# Mutations in a minibinder against a bacterial ARMT1-like protein

The target is a bacterial damage-control phosphatase ARMT1-like metal-binding domain-containing protein.

Target sequence: MKAYPACIPCLINQGLNAVKKLGLGDEVEREIAVRSLKFLSEVKEFDKSPAYYAYFIQKLVKELSGTEDPFWKQKKLANEVALNMLPELEKELEHAEDQLAYALRLAAVGNYIDFAIRGDLNISEDLTKLLKSSFFVWDYAVFRERLSSSNMVLIIGDNAGEIVFDKPLVKLLKNMGKEVFYAVKGAPILNDATYEDAVEVSMTGLCNVVDNGSDKVGTWLEDCSEDFLKLFYDSDIVISKGQANFETLSGVSREVFFLLVAKCEPIANEVGGEVRRFILKFKPTKTT

Starting binder sequence: QRHLTRDDPLIREALSIIIRALRIMEAADDDDDDDDDDDDALAEAFRQLSEILTRIQQMYQQQQ

In silico complex, binder last:
Amino acid sequence: MKAYPACIPCLINQGLNAVKKLGLGDEVEREIAVRSLKFLSEVKEFDKSPAYYAYFIQKLVKELSGTEDPFWKQKKLANEVALNMLPELEKELEHAEDQLAYALRLAAVGNYIDFAIRGDLNISEDLTKLLKSSFFVWDYAVFRERLSSSNMVLIIGDNAGEIVFDKPLVKLLKNMGKEVFYAVKGAPILNDATYEDAVEVSMTGLCNVVDNGSDKVGTWLEDCSEDFLKLFYDSDIVISKGQANFETLSGVSREVFFLLVAKCEPIANEVGGEVRRFILKFKPTKTT
Amino acid sequence: QRHLTRDDPLIREALSIIIRALRIMEAADDDDDDDDDDDDALAEAFRQLSEILTRIQQMYQQQQ
Repeated sequence: MKAYPACIPCLINQGLNAVKKLGLGDEVEREIAVRSLKFLSEVKEFDKSPAYYAYFIQKLVKELSGTEDPFWKQKKLANEVALNMLPELEKELEHAEDQLAYALRLAAVGNYIDFAIRGDLNISEDLTKLLKSSFFVWDYAVFRERLSSSNMVLIIGDNAGEIVFDKPLVKLLKNMGKEVFYAVKGAPILNDATYEDAVEVSMTGLCNVVDNGSDKVGTWLEDCSEDFLKLFYDSDIVISKGQANFETLSGVSREVFFLLVAKCEPIANEVGGEVRRFILKFKPTKTT
Repeated sequence: QRHLTRDDPLIREALSIIIRALRIMEAADDDDDDDDDDDDALAEAFRQLSEILTRIQQMYQQQQ
């Protein structure tokens, strides 16, 4: 997916929100804004995904914060909050009429819950207006059809905290006899889950957890390890979590199920939905 | 340092909102659904959830 002009304000806000959440002060906020504007002004073609540009902005955040994992505290809190909720949510799942649909919806709710930079936890009046105009993309019938003839399932994870809400889906797929792999980031970036997070929340006790060998925003296949690429192309079903993975994988030459919240109008238009709607979107092998 | 537990009132409130949102999403699969009412209820649930999660974050962010 290529960046739209409307992504420029979003990219600037991502850098500003990151610095604000880290409490680095007004001078650092000014610096990230100025350096982000300079970076974006030098981009001639703007023909990459939004996640491509976001990576370079988040590199500036790492530089200004003086650490490789600026959001480690936010990740730890997100995991802890979600873990305290999980037992009751699993109890609710046991009583659901359609447990698989419930698990997918819970994973989508987990994608909405963001204790870090990418989403503001405070909902503004503008967000409320956007949610009222949103609609729902739900390719569940296609998902069930594909799952019925599948063995290997790869889930490409997104954030810490969110990984906890993916656990009921993993358990359910394992109970159906599927071989499940859960992919995390190879190194810290934003609040994305790493192998350390997967250990902390006991995802490693449920399925095969692999890191993708990359420190990029989203999933840049050219930056991923050979082990991850083998899983990516060999899996019968790939479930891609979150907006950045949609942005970077929407053009890939294989079937993918995208499970996300659409947070910007350009993303909503690409998936055929409106902003701030829960999406399960089937992508066939070729979009063109 | 405050320890986060399942009995924390903010955790219980957030959990209640999440369960309500999941039930609204489940009901939205009905073909004769009133999308405006469900959209309003879902938007309000997530607004409330965002407020609660922000309060949790503020309470527990004081580790230096």

All structures and binding outcomes here are computed predictions, not laboratory measurements.

## Design 1

The starting binder, the first baseline, receives I18->L + L22->W + L49->M. I18 contacts target M85 and V109, L22 sits against target Y102, R105, L106 and V109, and L49 grazes target I113. In summary, the prediction is a large setback. No reliable complex emerges, possibly because tryptophan overfills the leucine site, although the mutations are not separated.

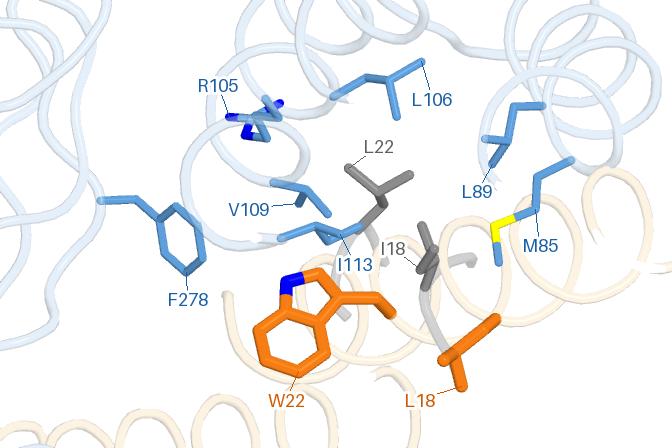
L22->W and I18->L are overlaid on the baseline pose near target M85, R105 and V109, with old side chains gray, new ones orange and target residues blue. In every panel, a dashed line is a polar contact in that particular model; only those that persist from model to model count as bonds in the text.

## Design 2

The mutations are L15->A + D29->H + F46->W + S50->G. In the first helix, L15 contacts target M85, E88 and L89, and D29 forms a salt bridge with target R105. In the second, F46 meets target V109, Y112 and F278, and S50 skims target I123.

Carrying these, the binder is predicted to bind more strongly than the baseline, which it replaces. W46 keeps the phenylalanine's partners and adds target L131. A15 retains target E88, H29 and G50 make only light contact, and salt bridges to target E88, R105 and R277 disappear. Extra hydrophobic burial may outweigh those losses, but no single mutation can be credited.

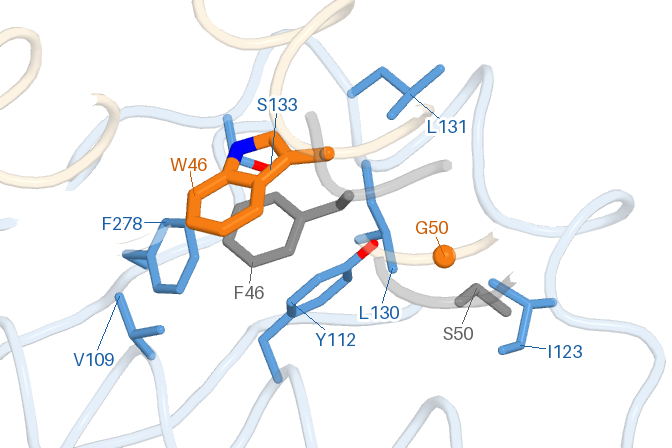
F46->W and S50->G appear with target V109, Y112, I123, L131 and F278.

## Design 3

In I11->A + L22->F + A43->L + L49->W, the old residues contact, respectively, the target's V81/N84/M85 patch, its Y102/R105/L106 patch, its K132 and its I113. The predicted affinity class is severely compromised. The binder cannot be placed with confidence. Alanine may give up useful packing, and either aromatic ring may crowd its site.

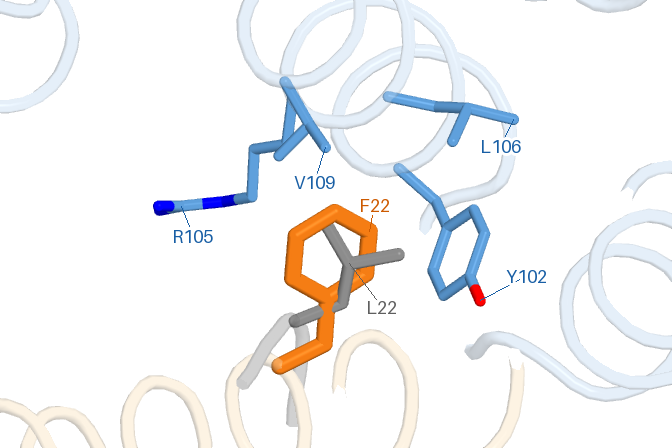
L22->F is shown with target Y102, R105, L106 and V109.

## Design 4

M25->V + I56->G changes a methionine lying against target F135 and F278 and an isoleucine brushing target V81. The computed result is a major setback, with no dependable binding mode. Valine may lack the reach to meet those rings, while glycine may destabilize the binder's second helix.

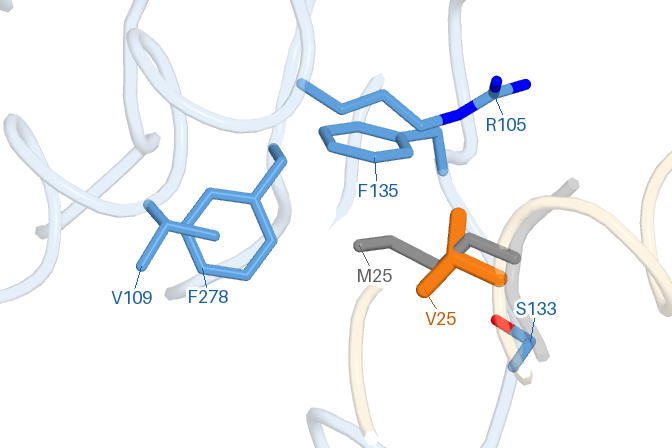
M25->V is shown with target R105, F135 and F278.

## Design 5

Next comes I19->R + D40->G + L42->D + W46->F. I19 rests on target E88, L89 and E92, D40 grazes target K132, L42 meets target S134, and W46 covers target V109, Y112, L131 and F278. With these mutations, the modelled interaction is far weaker than the baseline's. Its geometry is uncertain, but placing charges at hydrophobic packing positions is a plausible cause.

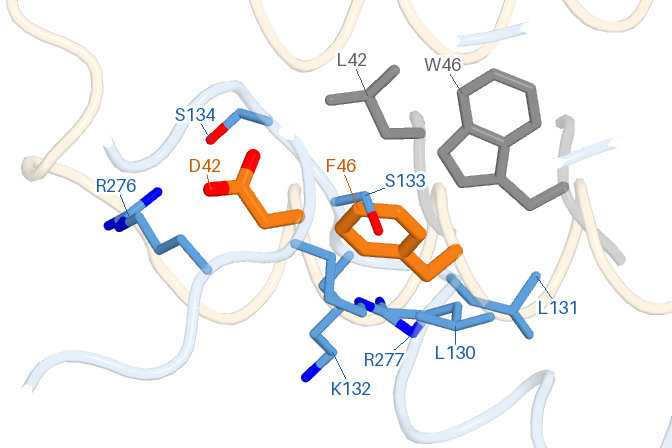
W46->F and L42->D are overlaid on the baseline pose near target L131, S134 and R277.

## Design 6

E26->P + L42->T replaces a glutamate in light contact with target E97, D98 and R105 and a leucine against target S134. Expected affinity is classed as compromised. P26 only grazes target R105, T42 skims target L131 and K132, and binder L49 loses target I113. Proline lacks a backbone amide hydrogen and may distort the first helix, while threonine offers less nonpolar surface.

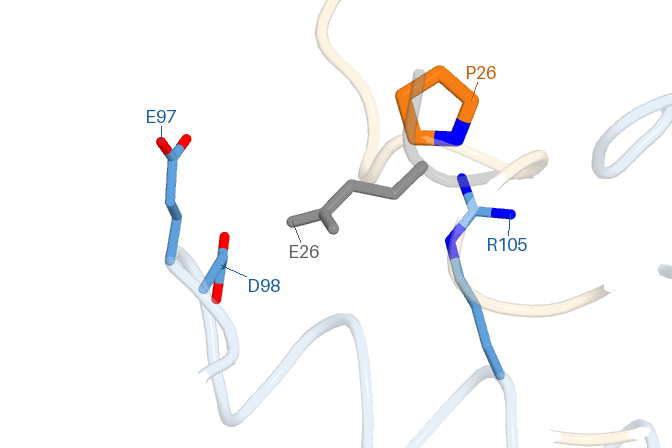
E26->P appears beside target E97, D98 and R105.

## Design 7

The mutations are A15->F + I19->W + R47->Y. A15 touches target E88, I19 contacts target E88, L89 and E92, and R47 has no consistent partner. The prediction amounts to a large setback, and no trustworthy complex forms. Bulky rings on neighboring turns may hold the first helix away from the target.

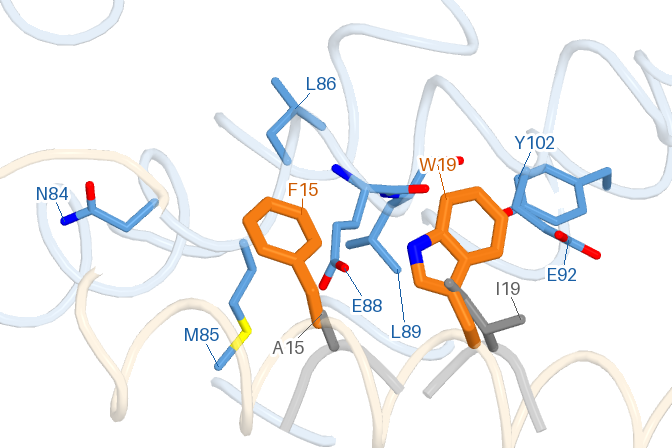
I19->W and A15->F are overlaid on the baseline pose near target M85, E88, L89 and E92.

## Design 8

In L4->F + D32->G + A45->L, only L4 initially engages the target, contacting its E80 and forming a backbone hydrogen bond to its N84. Carrying these mutations, the binder has a stronger computed interaction than the baseline and becomes the new baseline.

F4 keeps those contacts, reaches target L77 and gains a backbone hydrogen bond to target E80, as does binder H3. G32 brushes target F135 and F136, and L45 stays off the interface. The ring may seat the N-terminal loop more firmly, although its effect is not isolated.

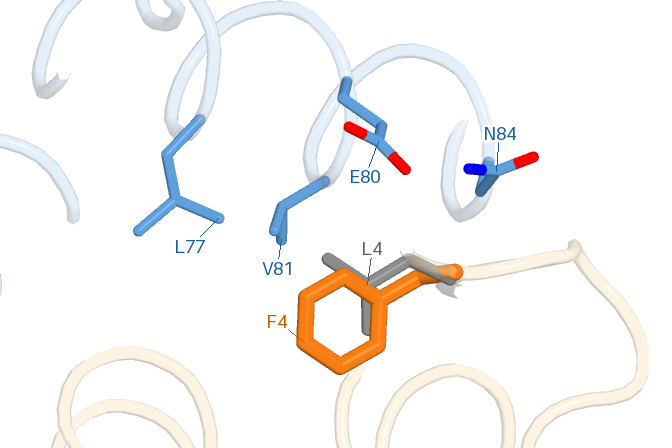
L4->F is shown with target L77, E80, V81 and N84.

## Design 9

H3->Y + W46->M replaces a histidine that hydrogen bonds to target E80 through backbone and side chain, and a tryptophan against target V109, Y112, L131 and F278. The predicted affinity class is compromised. Y3 keeps only the backbone bond, and M46 contacts target Y112 and L127. Either the lost hydrogen bond or the reduced packing could be responsible.

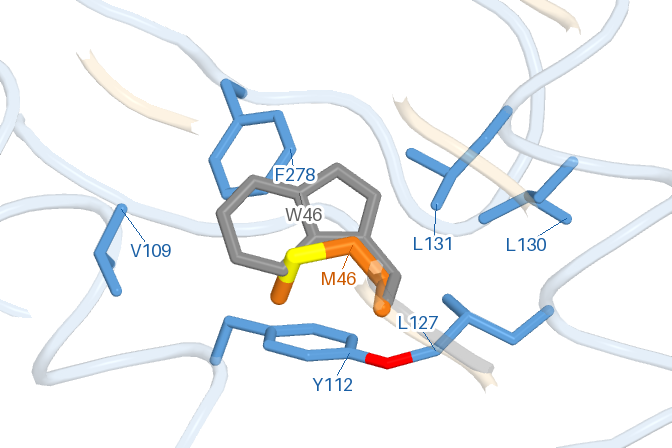
W46->M appears with target V109, Y112, L127, L131 and F278.

## Design 10

H3->Y + D38->L + W46->M repeats that pair and also replaces D38, which lightly touches target K132. In summary, this is a predicted setback. Y3 again lacks the side-chain bond to target E80, M46 meets only target Y112, and L38 finds no lasting partner. The leucine apparently offers nothing to make up for the pair.

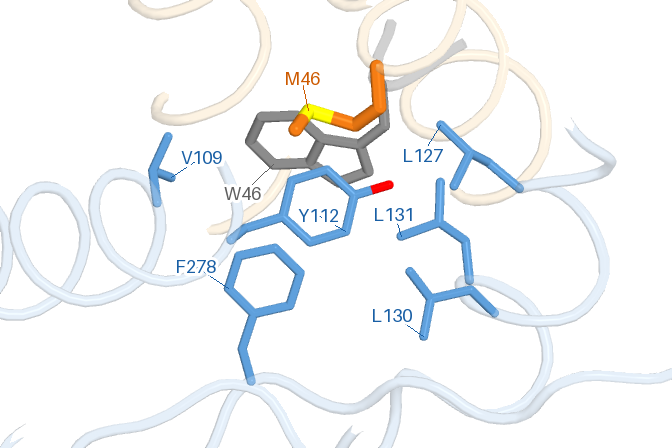
W46->M is drawn among target Y112, L127, L130 and F278.

## Design 11

The mutations are R6->D + H29->D + D30->S + Y60->E. R6 contacts target N84 and P87, H29 lacks a stable partner, D30 skims target S134 and F135, and Y60 lies on target L77. This binder's modelled interaction is much weaker than the baseline's.

D6 keeps a backbone hydrogen bond to target N84 but loses target P87. D29 restores the salt bridge to target R105, S30 grazes target E97, and E60 stays on target L77. These contacts hardly explain so large a drop, though the acids at binder positions 6 and 60 may be repelled by target E80.

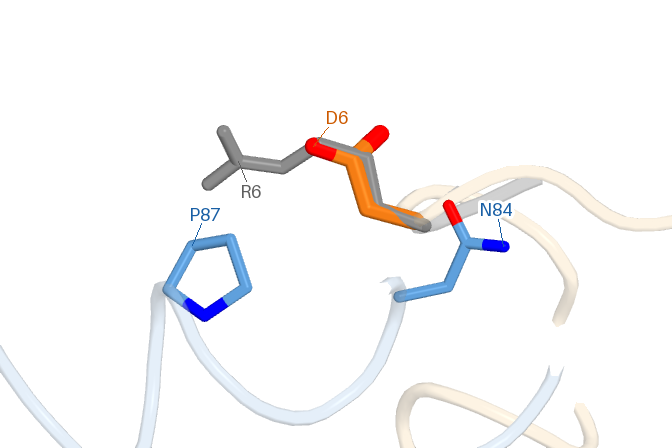
R6->D is shown with target N84 and P87.

## Design 12

D30->A + W46->M changes the aspartate near target S134 and F135 and the tryptophan on target V109, Y112, L131 and F278. Computed affinity is classed as improved, and this design becomes the baseline.

A30 has no regular partner, M46 contacts target Y112 and F278, and binder H29 now meets target R105 and F136. Alanine may stabilize the end of the first helix beside a very acidic loop. The result also points to H3->Y as the liability in designs 9 and 10, unless alanine is offsetting a cost of methionine here.

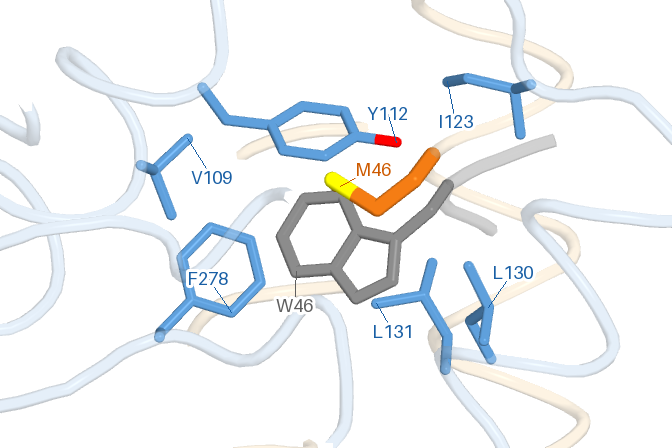
W46->M is shown with target V109, Y112, L131 and F278.

## Design 13

R6->H + L22->W + Y60->F alters residues lying against, respectively, target N84 and P87, target Y102, R105 and L106, and target L77. The predicted result is a severe setback, leaving the binder's placement unresolved. Together with designs 1 and 3, this suggests that binder position 22 has no room for an aromatic ring.

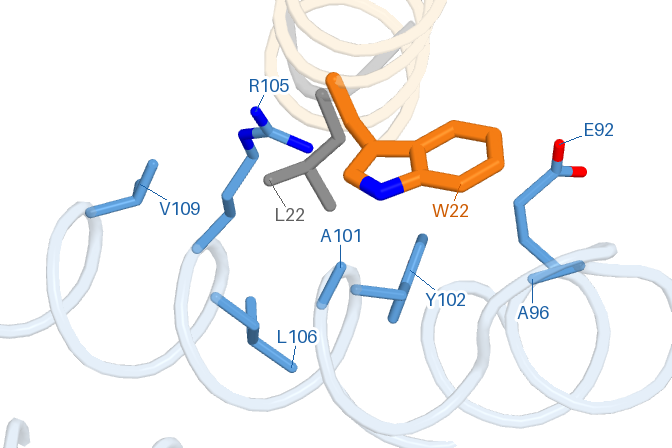
L22->W appears with target Y102, R105, L106 and V109.

## Design 14

The mutations are F4->D + H29->Q + A43->Y + R47->A. F4 engages target L77, E80 and N84, H29 engages target R105, F136 and W138, and A43 and R47 have no persistent contacts. Carrying these, the binder is expected to bind far more weakly than the baseline.

Q29 preserves the hydrogen bonds to target R105 and W138, and Y43 and A47 make only glancing contact. D4 disengages, and binder H3 and R6 lose their backbone bonds to the target. Loosening of the N-terminal loop is the likeliest cause, perhaps through repulsion from target E80.

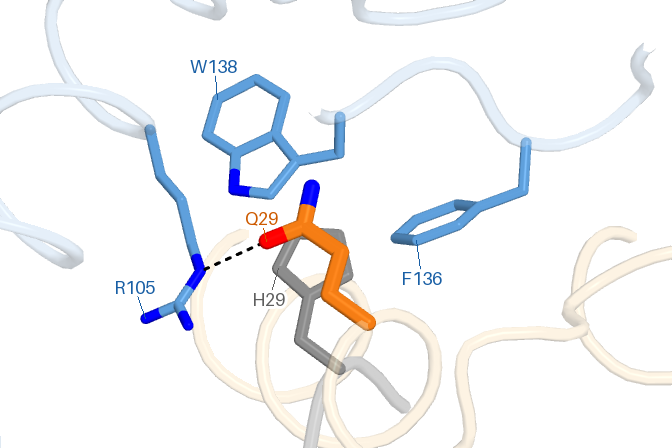
H29->Q is shown with target R105, F136 and W138.

## Design 15

In L22->R + L42->F + L53->A, the old leucines contact, respectively, target Y102, R105 and L106, target F278, and target I113 and F115. The modelled affinity class is heavily compromised, with no credible bound arrangement. Arginine may be repelled by target R105, and alanine probably leaves a hydrophobic patch uncovered.

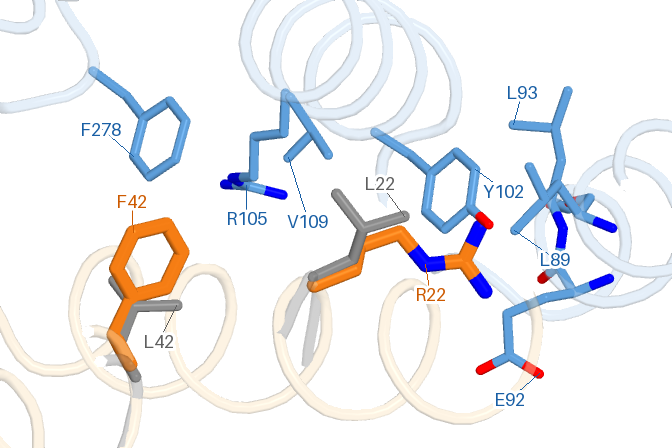
L22->R and L42->F are overlaid on the baseline pose near target Y102, R105 and F278.

## Design 16

D33->G + Q62->R changes a loop aspartate brushing target F136 and a glutamine outside the interface. In summary, the predicted change is about neutral, and the baseline stays. G33 still brushes target F136 and R62 finds no partner, suggesting that neither side chain contributes much.

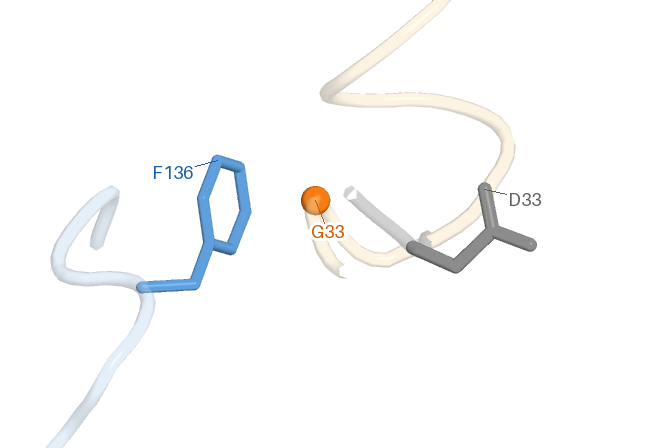
D33->G appears beside target F136.

## Final design

The best binder is design 12, which accumulates L4->F + L15->A + D29->H + D30->A + D32->G + A45->L + F46->M + S50->G. Its interface is modelled with confidence, and its predicted binding is far better than that of the starting binder.

Final sequence: QRHFTRDDPLIREAASIIIRALRIMEAAHADGDDDDDDDDALAELMRQLGEILTRIQQMYQQQQ

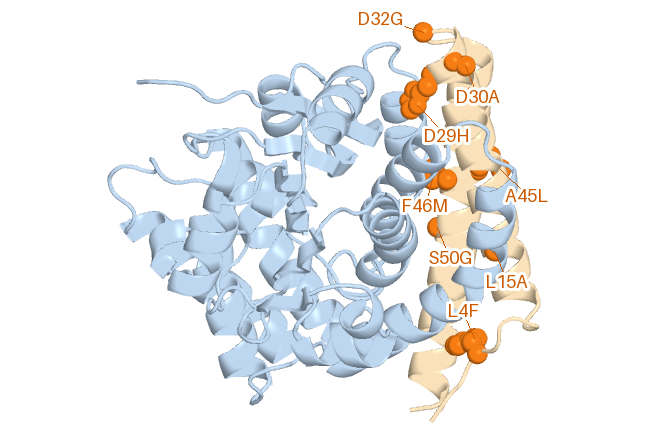
The final complex shows the target in pale blue, the binder in pale orange and side chains that differ from the start as orange spheres.

## What the predictions favor

Because every design combines mutations, preferences at single positions are inferences. The predictions favor an N-terminal loop whose backbone hydrogen bonds to target E80 and N84, with binder H3 and R6 retained and F4 against target L77.

Along the binder's first helix, they favor a small residue at 15 and aliphatic residues at 18, 19 and 22, especially L22 against target Y102, R105 and L106. Binder M25 reaches target F278, and binder H29, followed by alanine, hydrogen bonds to target R105 and W138.

The second helix supplies hydrophobic cover: L42 on target F278, methionine or tryptophan at 46 on target Y112 and F278, L53 on target I113 and F115, and I56 and Y60 on target L77.

The predictions disfavor designs with aromatic residues at binder positions 15, 19 or 22, tyrosine at 3, arginine at 19 or 22, or acids at 4, 6, 42 or 60. They also argue against proline at 26 and against shortening the hydrophobic side chains at 11, 25, 53 and 56.